Antibody substitutions against RNA polymerase subunit Rpo4

This site on Rpo4, a subunit of DNA-directed RNA polymerase, mixes acids, lysines and small hydrophobic patches across helices and a loop. An antibody Fv has to cover the greasy parts while accommodating both kinds of charge. All structures and effects on binding here are computed, not measured.

Target: MVTSSEQSGKIISLVEAKNILKKISKERKELLYEQKIALEHAEAFAKLSAKQTKGLIAELMKLDHVEEIHAYKITDILPKNEDDVKAIFAKERYTPNDKEVKNILEIVNKYSLE

Starting Fv: VH: EVQLVQSGAEVKKPGASVKVSCKASGYTYTSIYLYWVRQAPGQGLEWIGEIFGDNDYRNFNEKFKSRATLTVDTSTSTAYLELSSLRSEDTAVYYCARMKKDPYWGQGTLVTVSS VL: DIQMTQSPSSLSASVGDRVTITCKASQNVGIFLAWFQQKPGKAPKGLIYSATSLSSGVPSRFSGSGSGTDFTLTISSLQPEDFATYYCQQYGYGRSTFGQGTKVEIK

Predicted starting complex, target first:
Amino acid sequence: MVTSSEQSGKIISLVEAKNILKKISKERKELLYEQKIALEHAEAFAKLSAKQTKGLIAELMKLDHVEEIHAYKITDILPKNEDDVKAIFAKERYTPNDKEVKNILEIVNKYSLE
Amino acid sequence: EVQLVQSGAEVKKPGASVKVSCKASGYTYTSIYLYWVRQAPGQGLEWIGEIFGDNDYRNFNEKFKSRATLTVDTSTSTAYLELSSLRSEDTAVYYCARMKKDPYWGQGTLVTVSS
Amino acid sequence: DIQMTQSPSSLSASVGDRVTITCKASQNVGIFLAWFQQKPGKAPKGLIYSATSLSSGVPSRFSGSGSGTDFTLTISSLQPEDFATYYCQQYGYGRSTFGQGTKVEIK
Repeated sequence: MVTSSEQSGKIISLVEAKNILKKISKERKELLYEQKIALEHAEAFAKLSAKQTKGLIAELMKLDHVEEIHAYKITDILPKNEDDVKAIFAKERYTPNDKEVKNILEIVNKYSLE
Repeated sequence: EVQLVQSGAEVKKPGASVKVSCKASGYTYTSIYLYWVRQAPGQGLEWIGEIFGDNDYRNFNEKFKSRATLTVDTSTSTAYLELSSLRSEDTAVYYCARMKKDPYWGQGTLVTVSS
Repeated sequence: DIQMTQSPSSLSASVGDRVTITCKASQNVGIFLAWFQQKPGKAPKGLIYSATSLSSGVPSRFSGSGSGTDFTLTISSLQPEDFATYYCQQYGYGRSTFGQGTKVEIK
């Protein structure tokens, strides 16, 4: 469901998509069917608050090898182990080494531990 | 090549505010990640805070949190630090800096606070 | 806040000497540590980022090592242009902080 447009140069997270759709609904505008489906998907899968999402993206982008599209993917997925991180990059031209994978997980774990 | 060009020196009275600009050029990526540092005469470097413009993320040194405002105008690639309620101990050179791969620093902006 | 403690606060050395400056973080900062050189009246210049990575245009006599809490900047053979103050900075988890600086003076 939720997609990032690689051509537009603007990427949004599941949490941002949720907040946008909720704002449209609050303005007493009827959501289109596709928008209703997108909102239901975002509510089911977005695990972090908007503030947490912004912080995680910013921290991930401090890593030299992490670009904006990667930070958004990682934040939407919240990988739990090294194999999950590697899977996120499986079709990318860049492949993180073991140290880089661990650095990503250390950052993510700060936000996903409860 | 990335360049960070800051606004010129300022002289302010206690209680006033100052707004320092930092214009980035040579960026090929749309987001601006910048942090601000100051250096009082004869002193070391003091981190003020950081901003990631695309998602409105900000993080501050607690010392400055109540007086500092960080903003970005992405259309002009310019970041701003505004520091309010100035005191004489705020006299310093203020730097903007970027940290991704190679660190780049602006040339510095001297702010002098005196009565 | 994470405190960054540099050692020594100052040192005197001769051209050709091996110089070592240490930086200790009060908490684990992972690899998010940078080293800067600053000469009087100038903006700081980046030397090392990500604890060990040499910044562009920096001579290979500079190297960084360490991770977590203990970090070292090494100048393998001190040159006359290396007379400066050196700072470490953590820039990772939470609020960034600088060490107090190490002034390197020529004997």

Numbering is sequential along each chain, not by an antibody scheme. Each trial modifies the template, the best design so far.

If heavy-chain Y57->R is tested, it should come out behind the template. The CDR-H2 tyrosine lies against target G55 and A58, whereas the arginine variant cannot be placed reliably. Those small residues probably leave a flat patch suited to a ring.

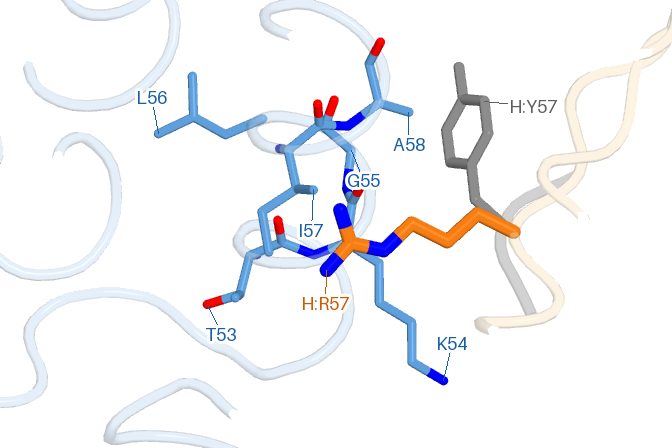
Heavy-chain Y57->R overlaid on the earlier pose near target G55 and A58, with the old side chain gray, the new orange and target residues blue. The close-ups each come from a single predicted structure, whose polar contacts are dashed; only those that persist from model to model count as bonds in the text.

Heavy-chain F52->L with light-chain G94->A yields a binder predicted to grip less firmly. F52 covers target A58 and M61, while G94 has no consistent partner. The variant's pose is uncertain, and either substitution could be responsible.

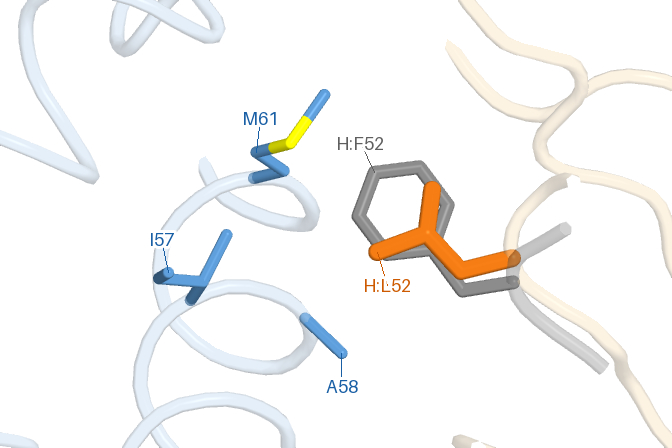
Heavy-chain F52->L beside target I57, A58 and M61.

So, heavy-chain N55->D with light-chain Y93->W versus the template: the variant is expected to bind more weakly. N55 skims target K54, and Y93 rests on target K110. No dependable pose emerges to separate the added charge from the larger ring.

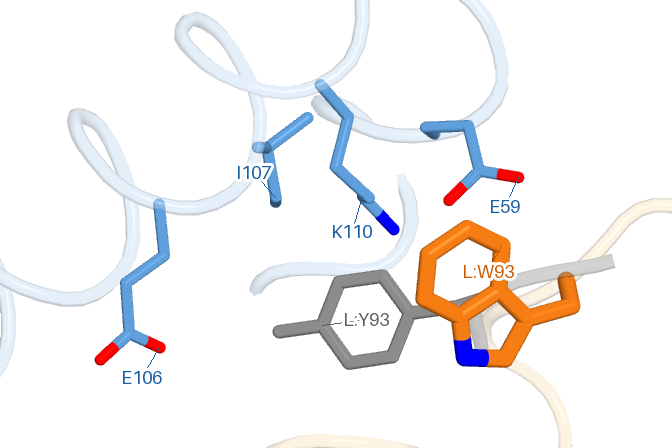
Light-chain Y93->W near target E106, I107 and K110.

Predicted affinity goes up with heavy-chain D54->K plus light-chain I31->L, F32->I and Y49->R. Heavy-chain position 54 trades repulsion from target E68 for a salt bridge. Framework R49 bridges to target D64, which tyrosine merely touched, and hydrogen-bonds to the target K62 backbone. L31 adds target K99 to its N103 contact, while I32 keeps target I107 but releases K62 and L63. Charge matching is a plausible cause, though this trial isolates nothing. The variant becomes the template.

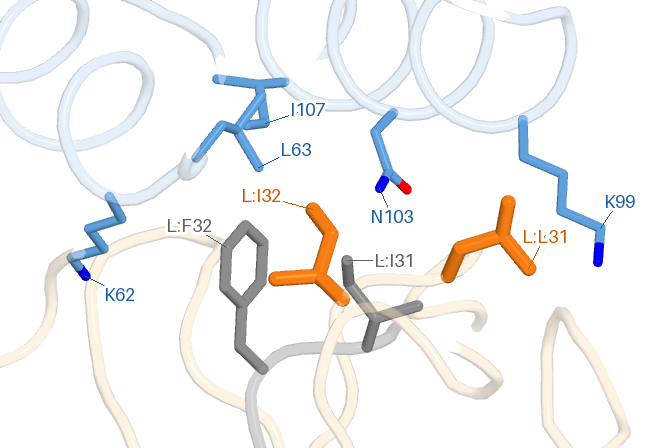
Light-chain F32->I and I31->L among target K62, L63, K99, N103 and I107.

If heavy-chain Y57->K with light-chain L31->K is tested, it should trail the template. Y57 lies along target K54, G55 and A58, and L31 against target K99 and N103. The new pose is unresolved, but both substitutions put positive charge where lysines already sit.

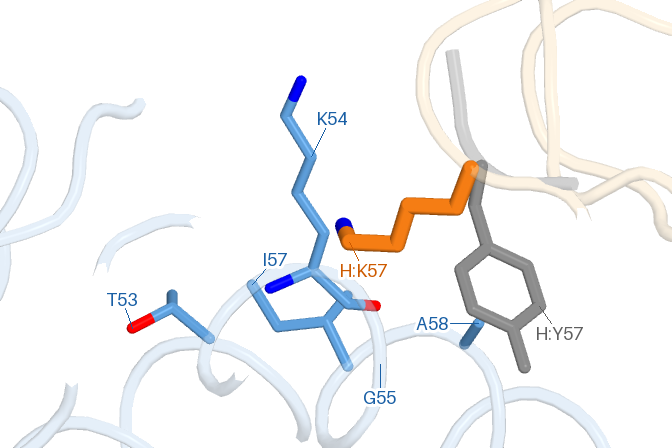
Heavy-chain Y57->K overlaid on the earlier pose near target K54, G55 and A58.

Heavy-chain K100->R yields a binder modelled to grip about as firmly. Both CDR-H3 side chains hydrogen-bond to the backbone of target M61, L63 and V66. Arginine adds a salt bridge to target E67, perhaps offset by heavy-chain E50 nearing target E59. The template keeps lysine.

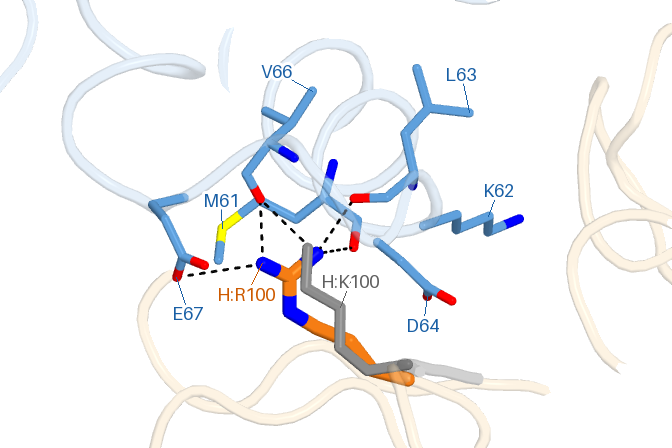
Heavy-chain K100->R beside target M61, L63, D64, V66 and E67.

So, heavy-chain P103->S versus the template: the variant is predicted to bind tighter. Neither residue holds a lasting target contact, so the contacts do not explain this. Serine may let CDR-H3 settle differently, and it is carried forward.

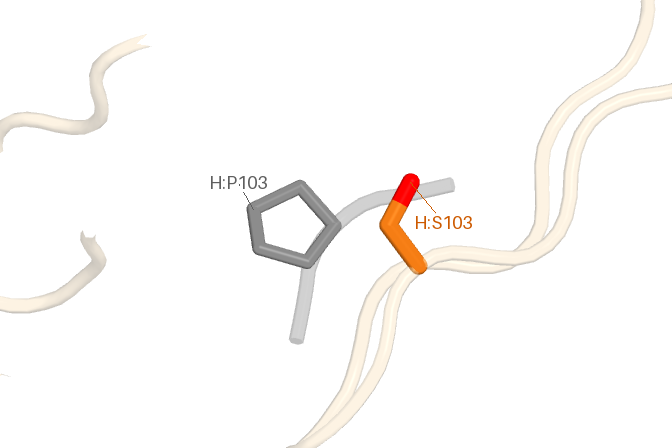
Heavy-chain P103->S, with no target residue close enough to draw.

Predicted affinity goes down with heavy-chain F52->L, N55->D and Y57->G plus light-chain I32->A. The pose shifts. L52 keeps target M61 but loses A58, D55 gives up a hydrogen bond to the target K54 backbone, G57 has no steady partner, and A32 leaves target I107. Shrinking several side chains together probably removes too much support.

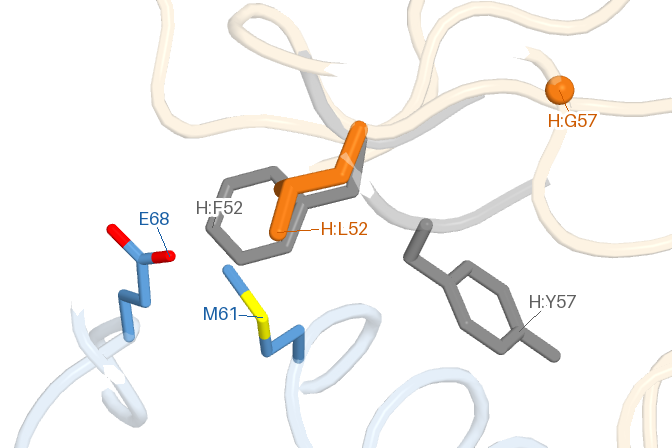
Heavy-chain F52->L and Y57->G near target M61 and E68, with the old binder overlaid on the new pose.

If light-chain G94->K is tested, it should come out ahead. Glycine offers a backbone hydrogen bond to target E59, whereas lysine reaches from CDR-L3 to lie against target Y111 and pair with E114. Its length and charge both seem useful. Heavy-chain Y57 also gains a hydrogen bond to target E59. K94 joins the template.

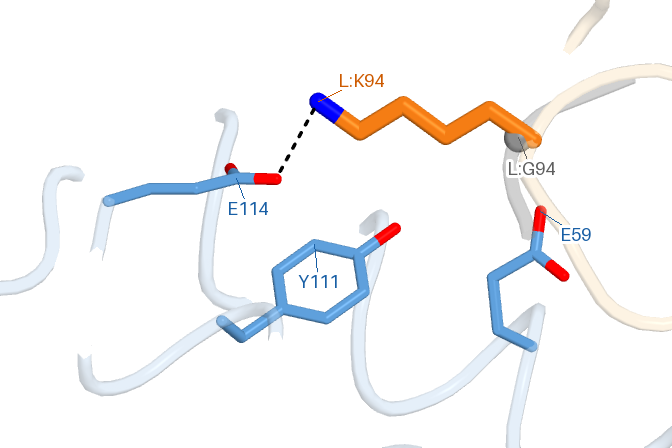
Light-chain G94->K with target E59, Y111 and E114.

Heavy-chain K100->A with light-chain N28->L, G30->P and Y91->L yields a binder predicted to grip about as firmly. The pose, however, is different. The hydrogen bonds from K100 and Y91 to the backbone around target K62 disappear, and L28, P30 and L91 meet another surface, including target I12, I20 and L32. The tie therefore says little about the original site, and the template stays.

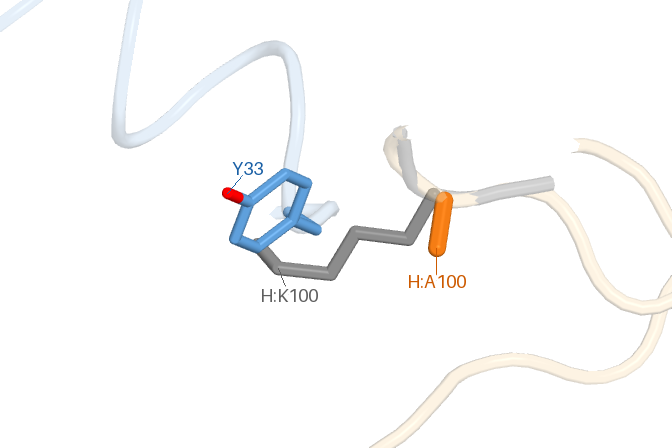
Heavy-chain K100->A near target Y33, with the old binder overlaid on the new pose.

So, heavy-chain Y57->R with light-chain N28->D versus the template: the variant is expected to bind far more weakly. Y57 now supplies both packing and the bond to target E59, while N28 only grazes target K110. No reliable pose results. Arginine already fared poorly alone, but D28 may contribute.

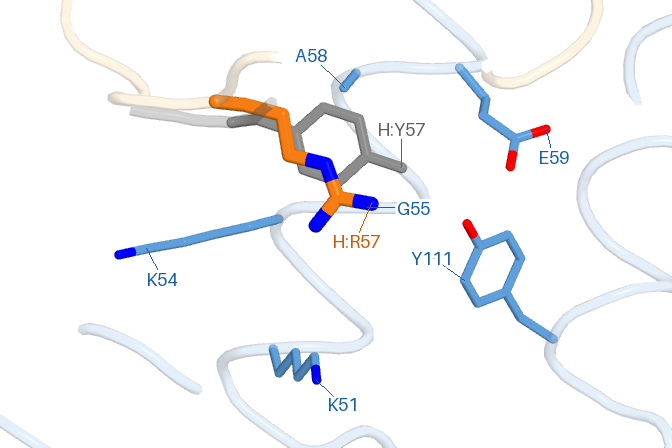
Heavy-chain Y57->R near target G55, A58 and E59.

Predicted affinity falls sharply with light-chain R49->Y. Tyrosine still touches target D64 but loses the salt bridge and the hydrogen bond to the target K62 backbone. Heavy-chain K101 also loses its pairing with target E67. This lone reversal suggests that arginine's charge and hydrogen bonding matter greatly here.

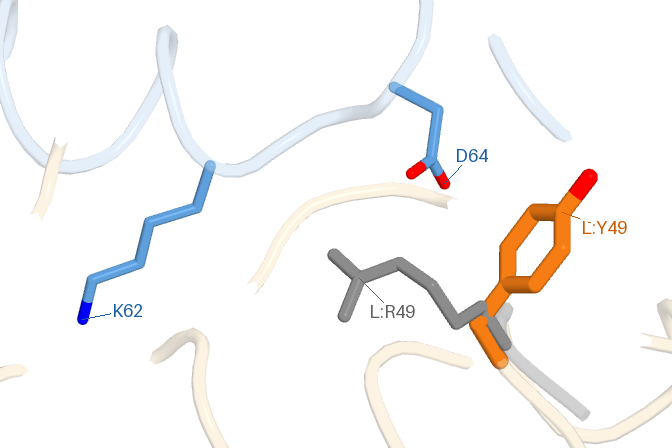
Light-chain R49->Y beside target K62 and D64.

If heavy-chain N55->A is tested, it should finish behind the template. Alanine cannot replace the amide's hydrogen bond to the target K54 backbone, and heavy-chain Y57 loses its bond to target E59. The asparagine may steady CDR-H2 against the helix.

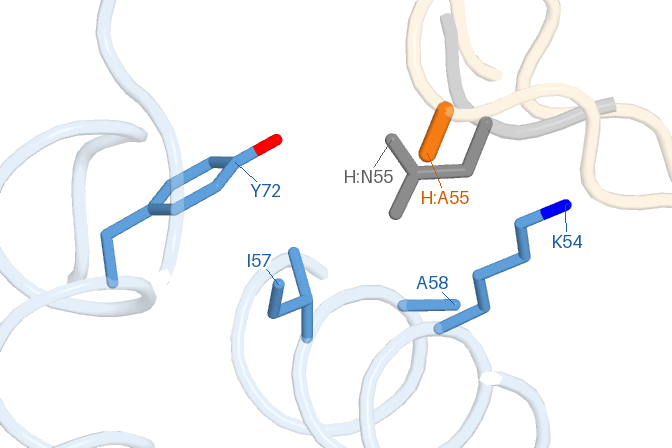
Heavy-chain N55->A near target K54, I57, A58 and Y72.

Heavy-chain F52->V with light-chain L31->F, T52->R and Y93->L yields a binder predicted to hold less firmly. V52 keeps target A58 but loses M61, and L93 leaves target K110. F31 adds target K102 and a backbone hydrogen bond to N103, while R52, like threonine, only brushes target K99. The lost aromatic contacts may outweigh the gains, but no single cause is isolated.

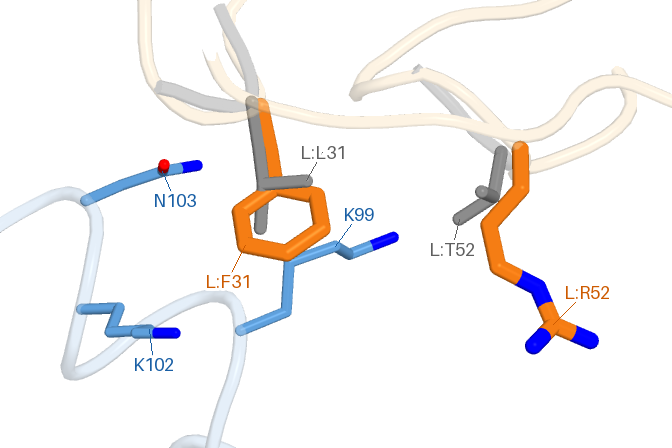
Light-chain L31->F and T52->R near target K99, K102 and N103.

So, heavy-chain F52->L and N55->M with light-chain L31->K and G92->R versus the template: modelled binding is far weaker. The substitutions remove the ring over target A58 and M61 and the amide at target K54, and add positive charge near target K99 and K62. Without a trustworthy pose, their shares remain unknown.

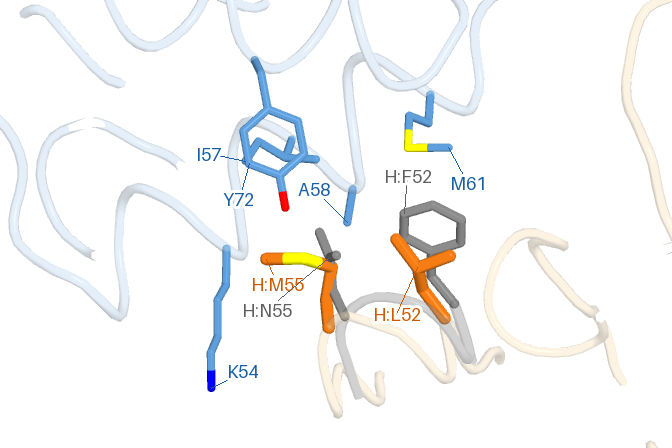
Heavy-chain N55->M and F52->L near target K54, A58 and M61.

Predicted affinity rises with heavy-chain Y33->A and light-chain G30->A. In CDR-H1, A33 gives up tyrosine's contacts with target A58 and K62, and heavy-chain Y35 now meets K62. In CDR-L1, A30 nestles against target N103 and E106, where glycine hardly reached. Light-chain N28 bonds to target E106 and heavy-chain K100 pairs with target E67, although some backbone bonds are lost. The interface seems to resettle favorably, and both substitutions enter the template.

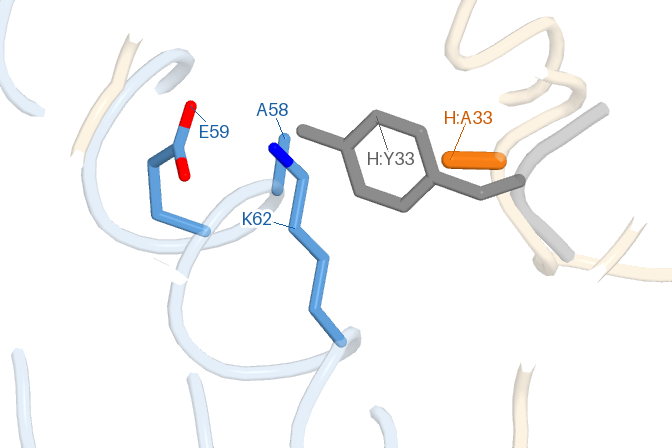
Heavy-chain Y33->A near target A58, E59 and K62.

If light-chain A30->G with Y91->F is tested, it should fall behind. Glycine loses the snug contact with target N103 and E106, and light-chain N28 loses its bond to E106. Position 91 only skims target K62 with either ring. This points toward the alanine methyl, though the missing hydroxyl could also matter.

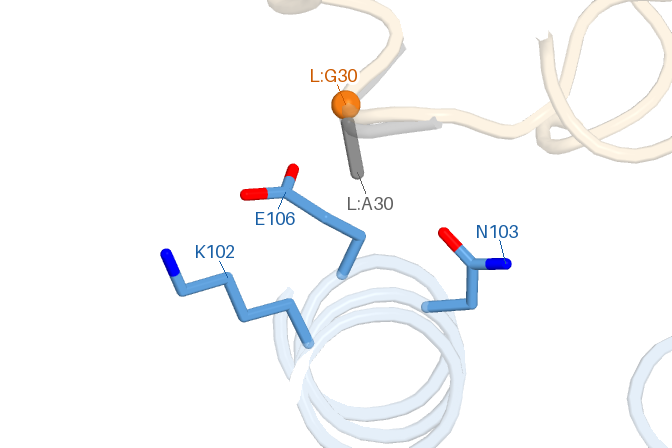
Light-chain A30->G near target K102, N103 and E106.

The best design carries heavy-chain Y33->A, D54->K and P103->S, and light-chain G30->A, I31->L, F32->I, Y49->R and G94->K. It is predicted to bind far better than the starting Fv, with moderate confidence in the interface.

Final Fv: VH: EVQLVQSGAEVKKPGASVKVSCKASGYTYTSIALYWVRQAPGQGLEWIGEIFGKNDYRNFNEKFKSRATLTVDTSTSTAYLELSSLRSEDTAVYYCARMKKDSYWGQGTLVTVSS VL: DIQMTQSPSSLSASVGDRVTITCKASQNVALILAWFQQKPGKAPKGLIRSATSLSSGVPSRFSGSGSGTDFTLTISSLQPEDFATYYCQQYGYKRSTFGQGTKVEIK

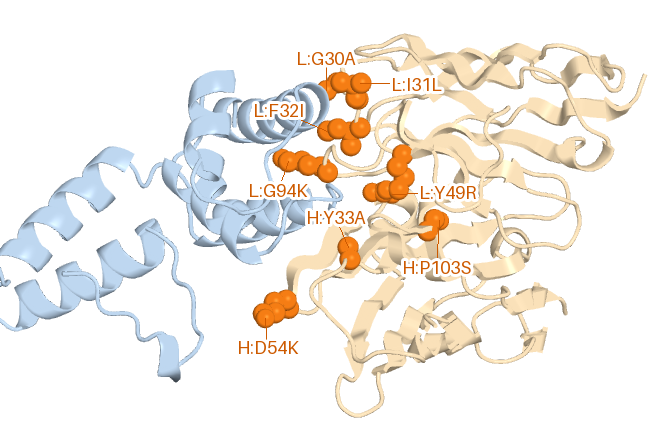
The final complex, with the target pale blue, the binder pale orange and side chains that differ from the start as orange spheres.

The predictions favor positive side chains facing the target's acidic loop and its edge: light-chain R49 at D64 most clearly, heavy-chain K54 at E68, and lysine or arginine at heavy-chain 100 by the backbone and E67. Light-chain K94 is also favored, retaining target Y111 although its E114 salt bridge does not persist.

Along target K54 to M61, the predictions favor rings at heavy-chain 52 and 57 and asparagine at 55. The opposite helix, target K99 to K110, appears to suit nonpolar light-chain A30, L31 and I32, with Y93 on K110, though the evidence comes from combined substitutions. The changes to avoid are losing light-chain R49, shrinking the CDR-H2 rings, removing the heavy-chain N55 amide, and placing positive charge at heavy-chain 57 or, less certainly, light-chain 31.